User: The target is exosporium protein D from Bacillus: MLDHHDKFNEESLKDESNTPNCFVENHIIGSTNSPVLVLVPGDTSHQPVLQDFTSNHNKTLLQLTSASLQGEDPLPLAVTIITKSPHNPITAIITESTRIFHVENFKSLSVSNTNSAQAGLNIFIQETFCICREE
The starting design is an 89-residue minibinder: SFYNAGESQENPSIEVIFMGPHGEVLSFQEIAQMLRTEEGIRRLKRLFDRMTEEEKEDMVDFLQELLEMPNYTEEERAVIRQLIELIRQ

Predicted structure:
Amino acid sequence: MLDHHDKFNEESLKDESNTPNCFVENHIIGSTNSPVLVLVPGDTSHQPVLQDFTSNHNKTLLQLTSASLQGEDPLPLAVTIITKSPHNPITAIITESTRIFHVENFKSLSVSNTNSAQAGLNIFIQETFCICREE
Amino acid sequence: SFYNAGESQENPSIEVIFMGPHGEVLSFQEIAQMLRTEEGIRRLKRLFDRMTEEEKEDMVDFLQELLEMPNYTEEERAVIRQLIELIRQ
């Protein structure tokens, strides 16, 4: 339960007061030993995987691998990573070798499967960001 | 956890994860369940009330793009439309 004990509400938005209320938080999807499997149908372009709808600054680790499905060899997948800043998208091909991305101001991850067969993307994602509260 | 992981039917799924200002992480399935109850709708409204207008517009734009994708069922599309309506209140 989140308690809000703000007794100084008129002053909480003013300035660089001596009581900053920002905390670092982590959001974790999967783990290095047990990644989350995302299934991607054949002939699919830019299927959404993760979307950050906040304006918070973040630093995000993405660990991506193409998964073997039903004993079949992993299929190559194209991923697109978009940041909240006006930089160009990050694109990459993901195979059975794990790719690791460290991204500042992560906004979204999408995946494209140009193969005719269904493929799988194994993900481990850790988003680290600041949450600031008004007092 | 992601919606429809491991199902045999073409596995059309919406893999949207919402990040709230207090670290809320909500899957599409969780949102769909919340929309079925008055309490769930109140929880979603509280989340949206803490977002800026720009963040809400970005979410609406994203949800509208999802409606144009061919992979989603009509039930999933109905949830998306309901969510858009709730955000715009």
């Amino acid at each position: 339960m989140l308690d809000h004990h703000d007794k100084f509400n008129e002053e909480s938005l003013k300035d660089e007061s001596n009581t900053p209320n920002c905390f670092v938080e982590n959001h974790i999807i999967g783990s290095t030993n047990s990644p989350v499997l995302v299934l991607v149908p054949g002939d699919t372009s830019h299927q959404p995987v993760l979307q950050d709808f906040t304006s918070n600054h973040n630093k995000t680790l993405l660990q991506l691998t193409s998964a073997s499905l039903q004993g079949e060899d992993p299929l190559p997948l194209a991923v697109t990573i978009i940041t909240k800043s006006p930089h160009n998208p990050i694109t990459a091909i993901i195979t059975e070798s794990t790719r690791i991305f460290h991204v500042e101001n992560f906004k979204s991850l999408s995946v494209s499967n140009t193969n005719s067969a269904q493929a799988g993307l194994n993900i481990f994602i850790q988003e680290t960001f600041c949450i600031c509260r008004e007092e | 956890s992601f919606y429809n992981a491991g199902e045999s039917q073409e596995n059309p799924s919406i893999e949207v994860i919402f990040m709230g200002p207090h670290g809320e992480v909500l899957s599409f399935q969780e949102i769909a369940q919340m929309l079925r109850t008055e309490e769930g709708i109140r929880r979603l409204k509280r989340l949206f009330d803490r977002m800026t207008e720009e963040e809400k517009e970005d979410m609406v734009d994203f949800l509208q793009e999802l409606l144009e994708m061919p992979n989603y069922t009509e039930e999933e599309r109905a949830v998306i439309r309901q969510l858009i309506e709730l955000i715009r209140q």
Where does it sit?

Expert: All structures here are modelled, and the binding outcomes are predicted from them, not measured. The binder's first strand lies against target I29, L50, D52 and F53, with its second beside target H27. Its third helix covers target P48, Q51 and F53, reaching S55 and K107. Each mutant alters the binder and is compared with the incumbent, the best design so far.

User: Do I17V and M69H leave binding intact?

Expert: Yes, predicted binding is essentially untouched, and the start remains the incumbent. In a shifted pose, V17 on the first strand still rests against target I29 and L50 and gains backbone hydrogen bonds to V49 and Q51. Loop residue H69 keeps target Q47 but loses P48. Gains and losses may cancel.

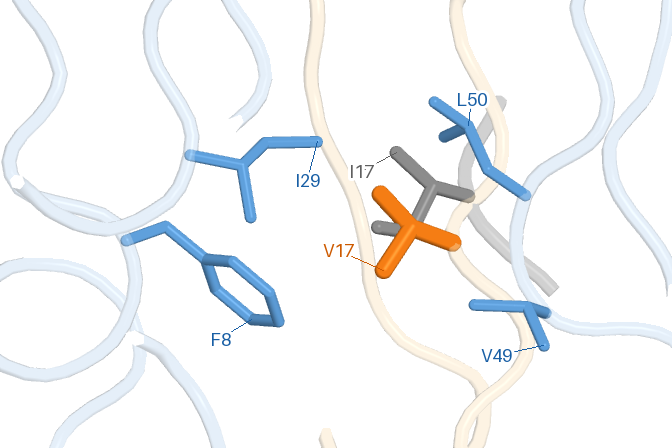
I17V near target I29, V49 and L50, with the old side chain gray, the new one orange and target residues blue. Dashes in these pictures mark polar contacts in a single prediction; a bond that most other predictions lack is treated as absent in the text.

User: Would P21N and F62A hurt how this binder sticks?

Expert: Yes, they're predicted to hurt, and no reliable pose emerges. Binder P21 only grazes target I131, but F62, on the third helix, lies against target P48, Q51 and F53. Alanine cannot fill the ring's space, making that the likelier cause.

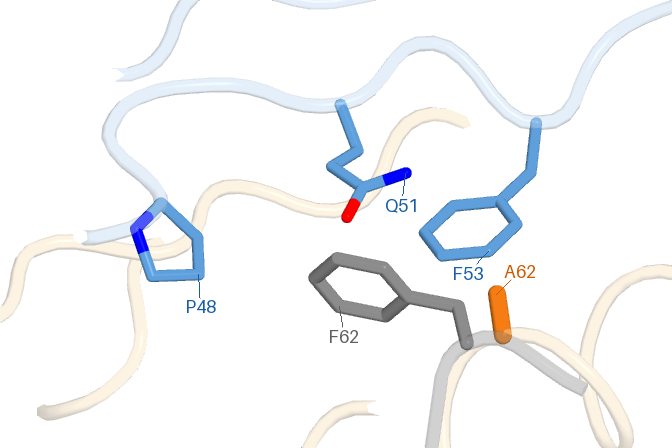
F62A beside target P48, Q51 and F53.

User: Say whether A5I with I17V raises binding.

Expert: It doesn't; predicted binding falls, and the placement becomes uncertain. Binder A5 is a loop residue without lasting target contact, and V17 is tolerated alongside M69H, so the contacts leave this unexplained.

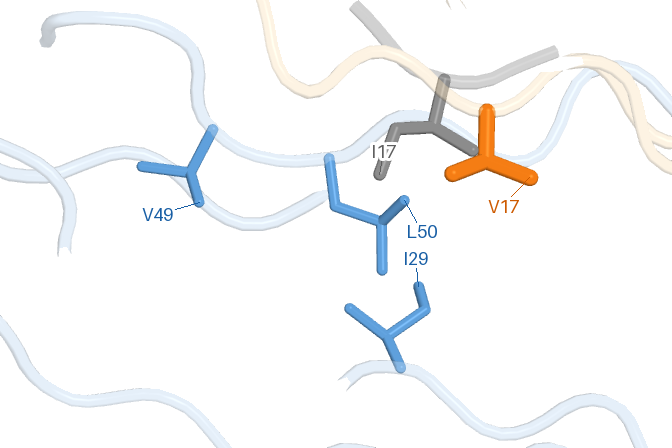
I17V beside target I29, V49 and L50.

User: Would E24A and F62S strengthen the grip?

Expert: No, the modelled grip weakens, with no dependable pose. Binder E24, on the second strand, merely brushes target H27. Small, polar serine probably leaves uncovered the target patch that F62 occupies, echoing the alanine mutant.

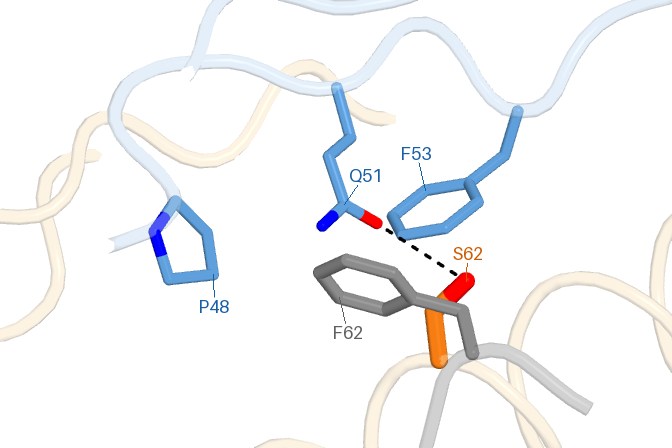
F62S near target P48, Q51 and F53.

User: True or false: E24I with M59D strengthens binding.

Expert: False; predicted binding gets weaker, and the pose is unresolved. Binder E24 has little contact to lose, whereas M59, on the third helix, leans on target F53. A charged aspartate is plausibly a poor partner for that ring.

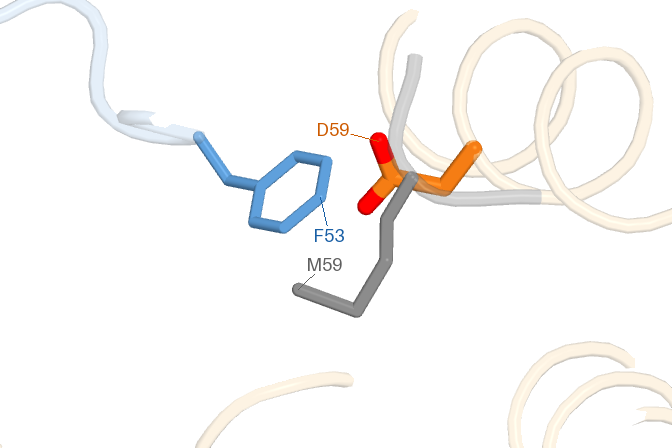
M59D near target F53, with the mutant laid onto the earlier design's pose.

User: Do M19F and G20L leave binding intact?

Expert: Yes, and they greatly improve predicted binding, making this the incumbent. On the first strand, M19 touches target H27 and D52. F19 keeps those, adds I29, L50, I125 and E127, and forms backbone hydrogen bonds with Q51 and F53. Where G20 only skims target T54, L20 sits against F53. Better nonpolar burial and strand pairing probably both contribute, though neither mutation is tested alone.

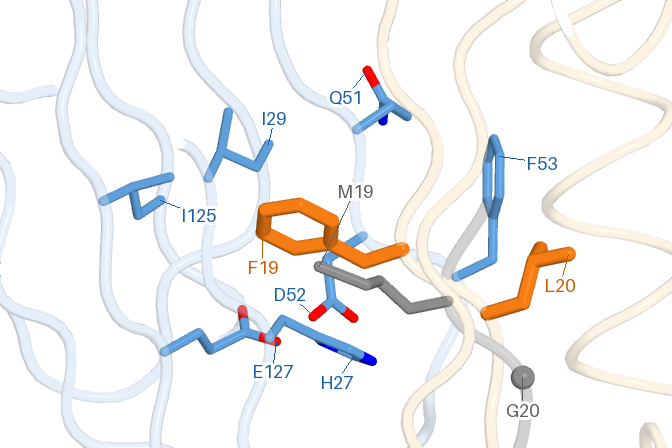
M19F and G20L among target H27, I29, Q51, D52, F53, I125 and E127.

User: Would I17L and L20K hurt binding?

Expert: Yes, they're predicted to hurt badly. Binder residue 17 trades target I29 and L50 for P48 and V49, losing its backbone bonds to V49 and Q51. K20 forms a salt bridge with target E127 and takes the backbone bonds to Q51 and F53 that F19 makes in the incumbent. The strand seems to slip out of register, which a salt bridge doesn't repay.

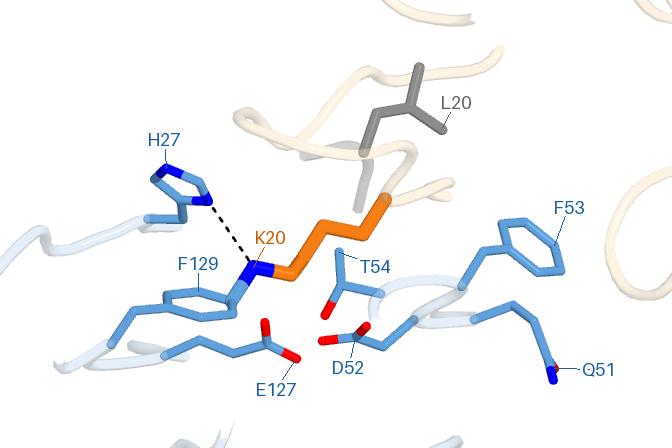
L20K near target H27, Q51, F53 and E127.

User: Say whether E15I with F18D raises binding.

Expert: It doesn't; it lowers predicted binding sharply. Binder loop residue 15 leaves target V38, and I17 loses L50 as the pose moves. Where F18 rests on target F53, D18 now bonds to the backbone of Q51 and F53, close to the like charges of D52 and E127. Repulsion and a displaced strand are both plausible costs.

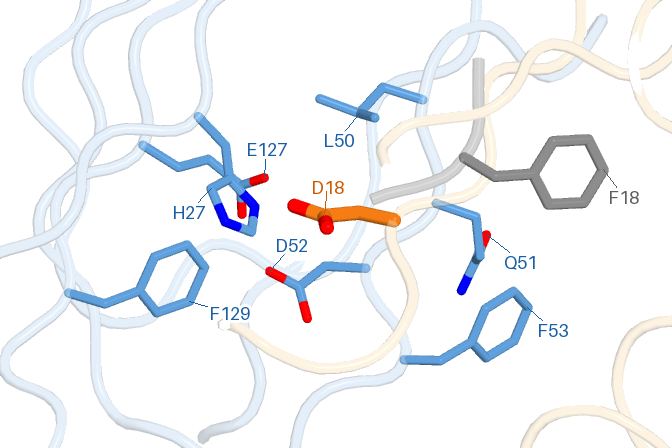
F18D near target H27, D52, F53 and E127.

User: Would E24Q and F62I strengthen the grip?

Expert: No, the predicted grip is far weaker. Binder residue 24 still just brushes target H27. I62 retains target Q51 and F53 but misses P48, while elsewhere F19 loses target I125. Being hydrophobic may not suffice at 62; the ring's breadth seems to matter.

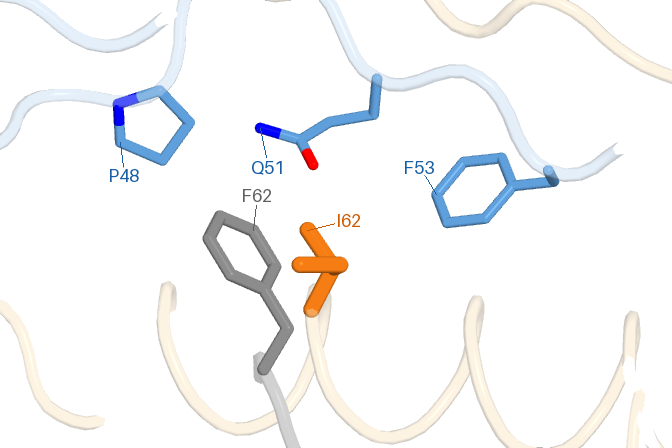
F62I beside target P48, Q51 and F53.

User: True or false: F19L with T37E strengthens binding.

Expert: False; predicted binding is essentially unchanged, so the incumbent stays. L19 keeps the backbone bonds and its contact with target I29, D52 and E127, exchanging H27, L50 and I125 for Q51 and F106. Binder loop residue 37 has no stable contact either way. An aromatic ring at 19 appears optional.

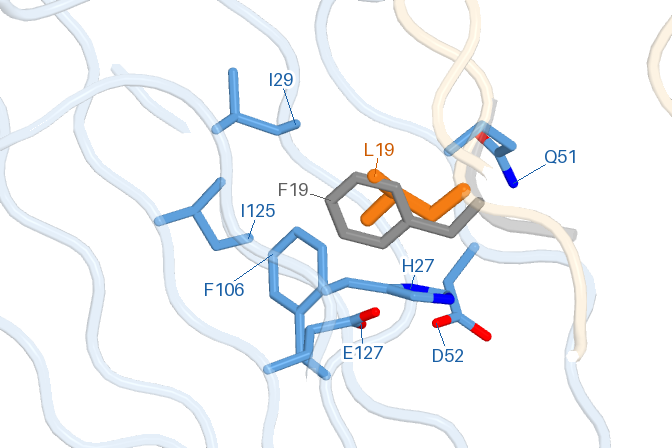
F19L among target H27, I29, D52, F106, I125 and E127.

User: Do F18L and E55F leave binding intact?

Expert: No, they severely impair predicted binding. L18, like F18, touches target F53. Binder E55, on the third helix, hydrogen-bonds to target S55, including its backbone; F55 cannot, and lies against F53 instead. Binder P21 also loses target T54. The lost polar anchor is a likely cost, though the smaller L18 may contribute.

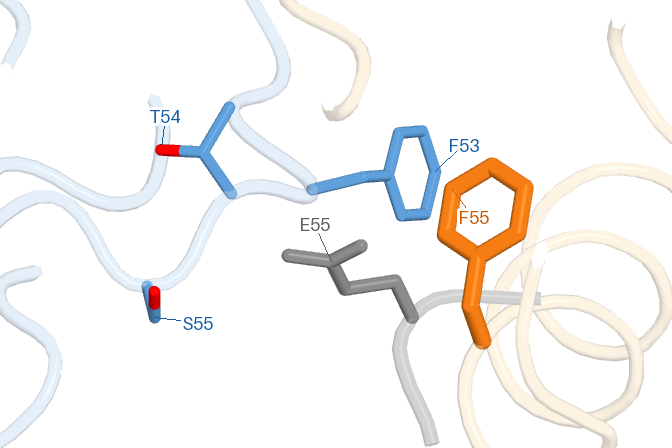
E55F near target F53, T54 and S55.

User: Would E24W and M59R hurt binding?

Expert: Yes, the prediction is much worse, without a trustworthy pose. Tryptophan adds bulk at the binder's lightly engaged position 24, and arginine brings charge where M59 meets target F53. Both charged replacements at 59 accompany losses, but each comes with a mutation at 24, so blame is uncertain.

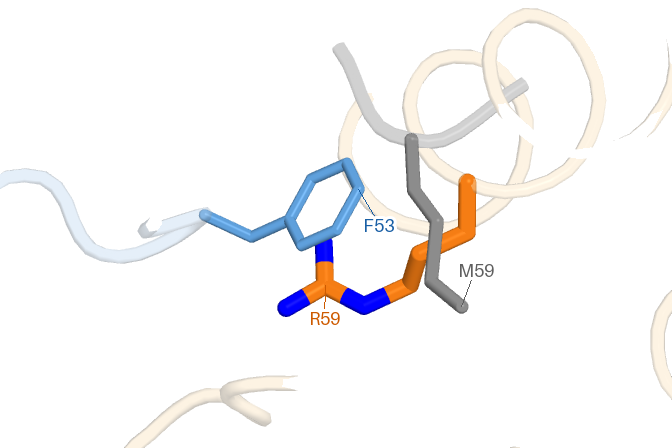
M59R beside target F53.

User: Say whether L20H with E55H raises binding.

Expert: It doesn't; computed binding drops steeply. H20 gives up leucine's contact with target F53 and only grazes H27 and T54. H55 still hydrogen-bonds to target S55, but its backbone partner becomes F53. The pose shifts, and binder I17 loses its bond to target V49, suggesting that new polar contacts can't offset a disturbed strand.

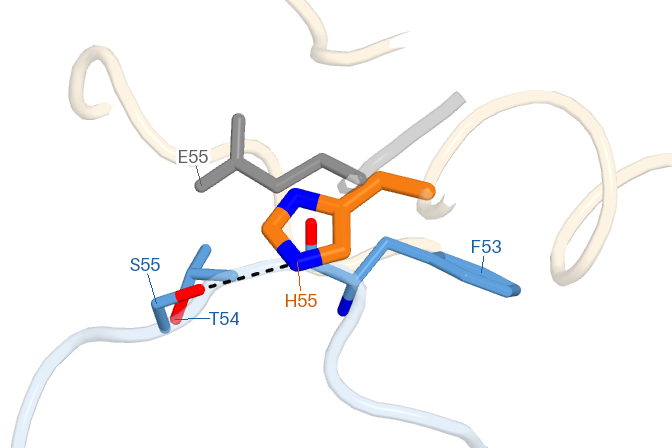
E55H near target F53, T54 and S55.

User: Would E15A and F19W strengthen the grip?

Expert: No, they weaken the predicted grip. A15 loses target V38. W19 keeps the backbone bonds but leaves target I29, L50 and I125 for T54, N58 and F129. Tryptophan may be too large to settle against those nonpolar residues, though the loss could also come from A15.

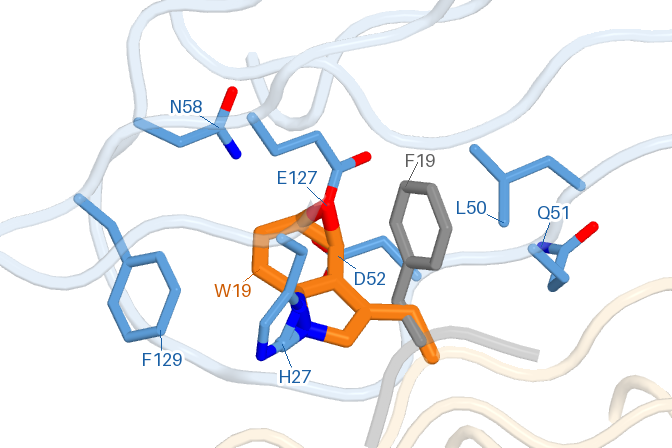
F19W near target H27, D52, N58, E127 and F129.

User: True or false: E15Q with L83A strengthens binding.

Expert: True, predicted binding improves, and this becomes the incumbent. Q15 keeps glutamate's contact with target V38, adds L39 and hydrogen-bonds to the L39 backbone. Unlike glutamate, its amide can donate to a carbonyl. Binder residue 83, on the fourth helix, has no steady contact before or after, so Q15 is the likelier contributor.

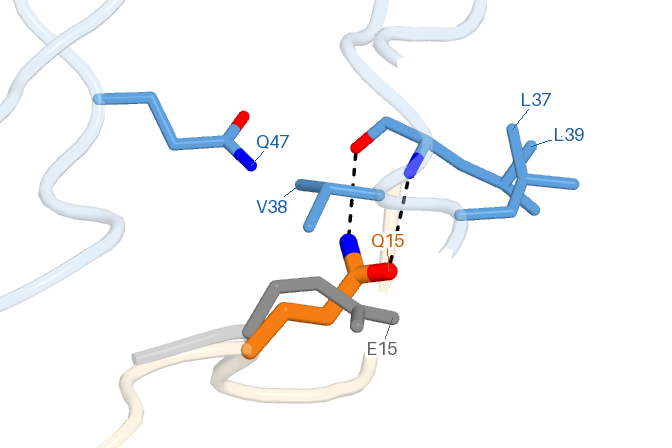
E15Q beside target L37, V38 and L39.

User: Do N11F and P21W leave binding intact?

Expert: No, they impair predicted binding. Binder loop residue N11 touches target P41, while F11 finds no lasting partner. Binder P21 rests on target T54, which W21 hardly reaches. These peripheral spots seem to have little use for large rings.

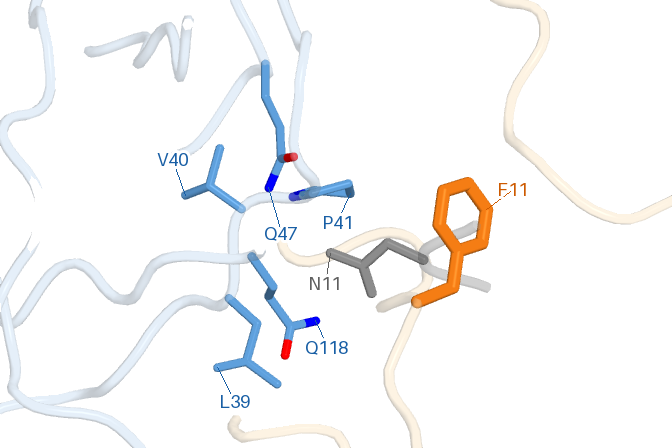
N11F near target L39, P41 and Q47.

User: Would Q9E and I80V hurt binding?

Expert: No, likely no real effect in the model, and the incumbent stays. Binder loop residue 9 goes from no steady contact to grazing target Q118, and residue 80, on the fourth helix, stays out of the interface.

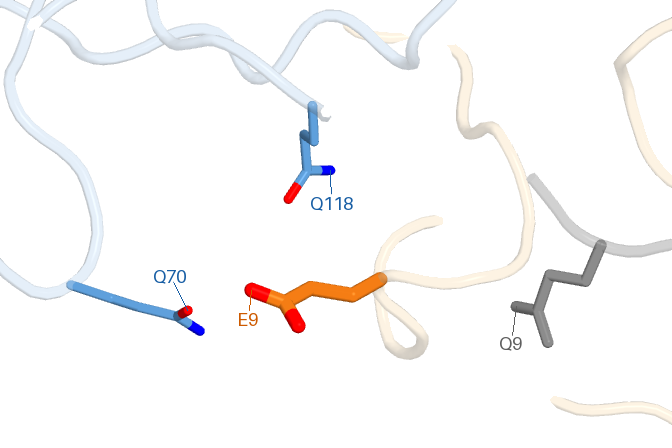
Q9E near target Q70 and Q118, with the old binder laid onto the new pose.

User: Which design comes out best?

Expert: The one carrying E15Q, M19F, G20L and L83A, predicted to bind far better than the start, with a confidently modelled interface: SFYNAGESQENPSIQVIFFLPHGEVLSFQEIAQMLRTEEGIRRLKRLFDRMTEEEKEDMVDFLQELLEMPNYTEEERAVIRQAIELIRQ

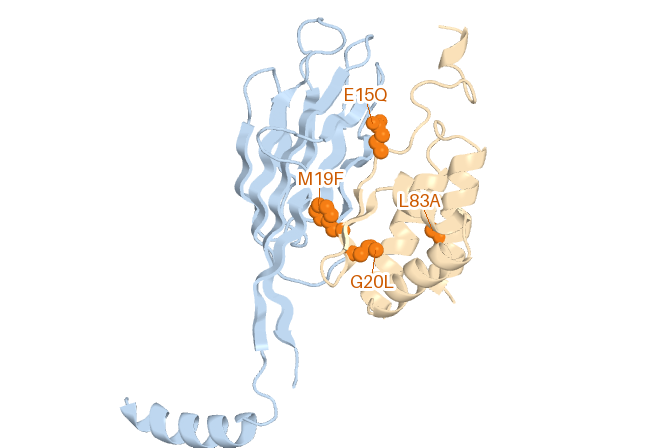
The final complex, with the target pale blue, the binder pale orange and side chains that differ from the start as orange spheres.

User: What does this target want from a binder?

Expert: The predictions favor a strand held in register, with binder residue 17 bonded to the backbone of target V49 and Q51, and residue 19 to Q51 and F53. They favor isoleucine at 17 and phenylalanine or leucine at 19, reaching toward target I29. Target F53 is best surrounded by nonpolar side chains, here binder F18, L20, M59 and F62, with the F62 ring also spanning target P48.

At the edges they favor polar partners: binder Q15 for the target L39 backbone and E55 for target S55. Binder D58 also pairs with target K107, though no mutant tests it.

They argue against shrinking binder F62, charge at 18, 20 or 59, tryptophan at 19, large rings at 11, 21 or 55, and anything that displaces the strand. Because the mutations come in pairs, these single-position preferences remain inferences.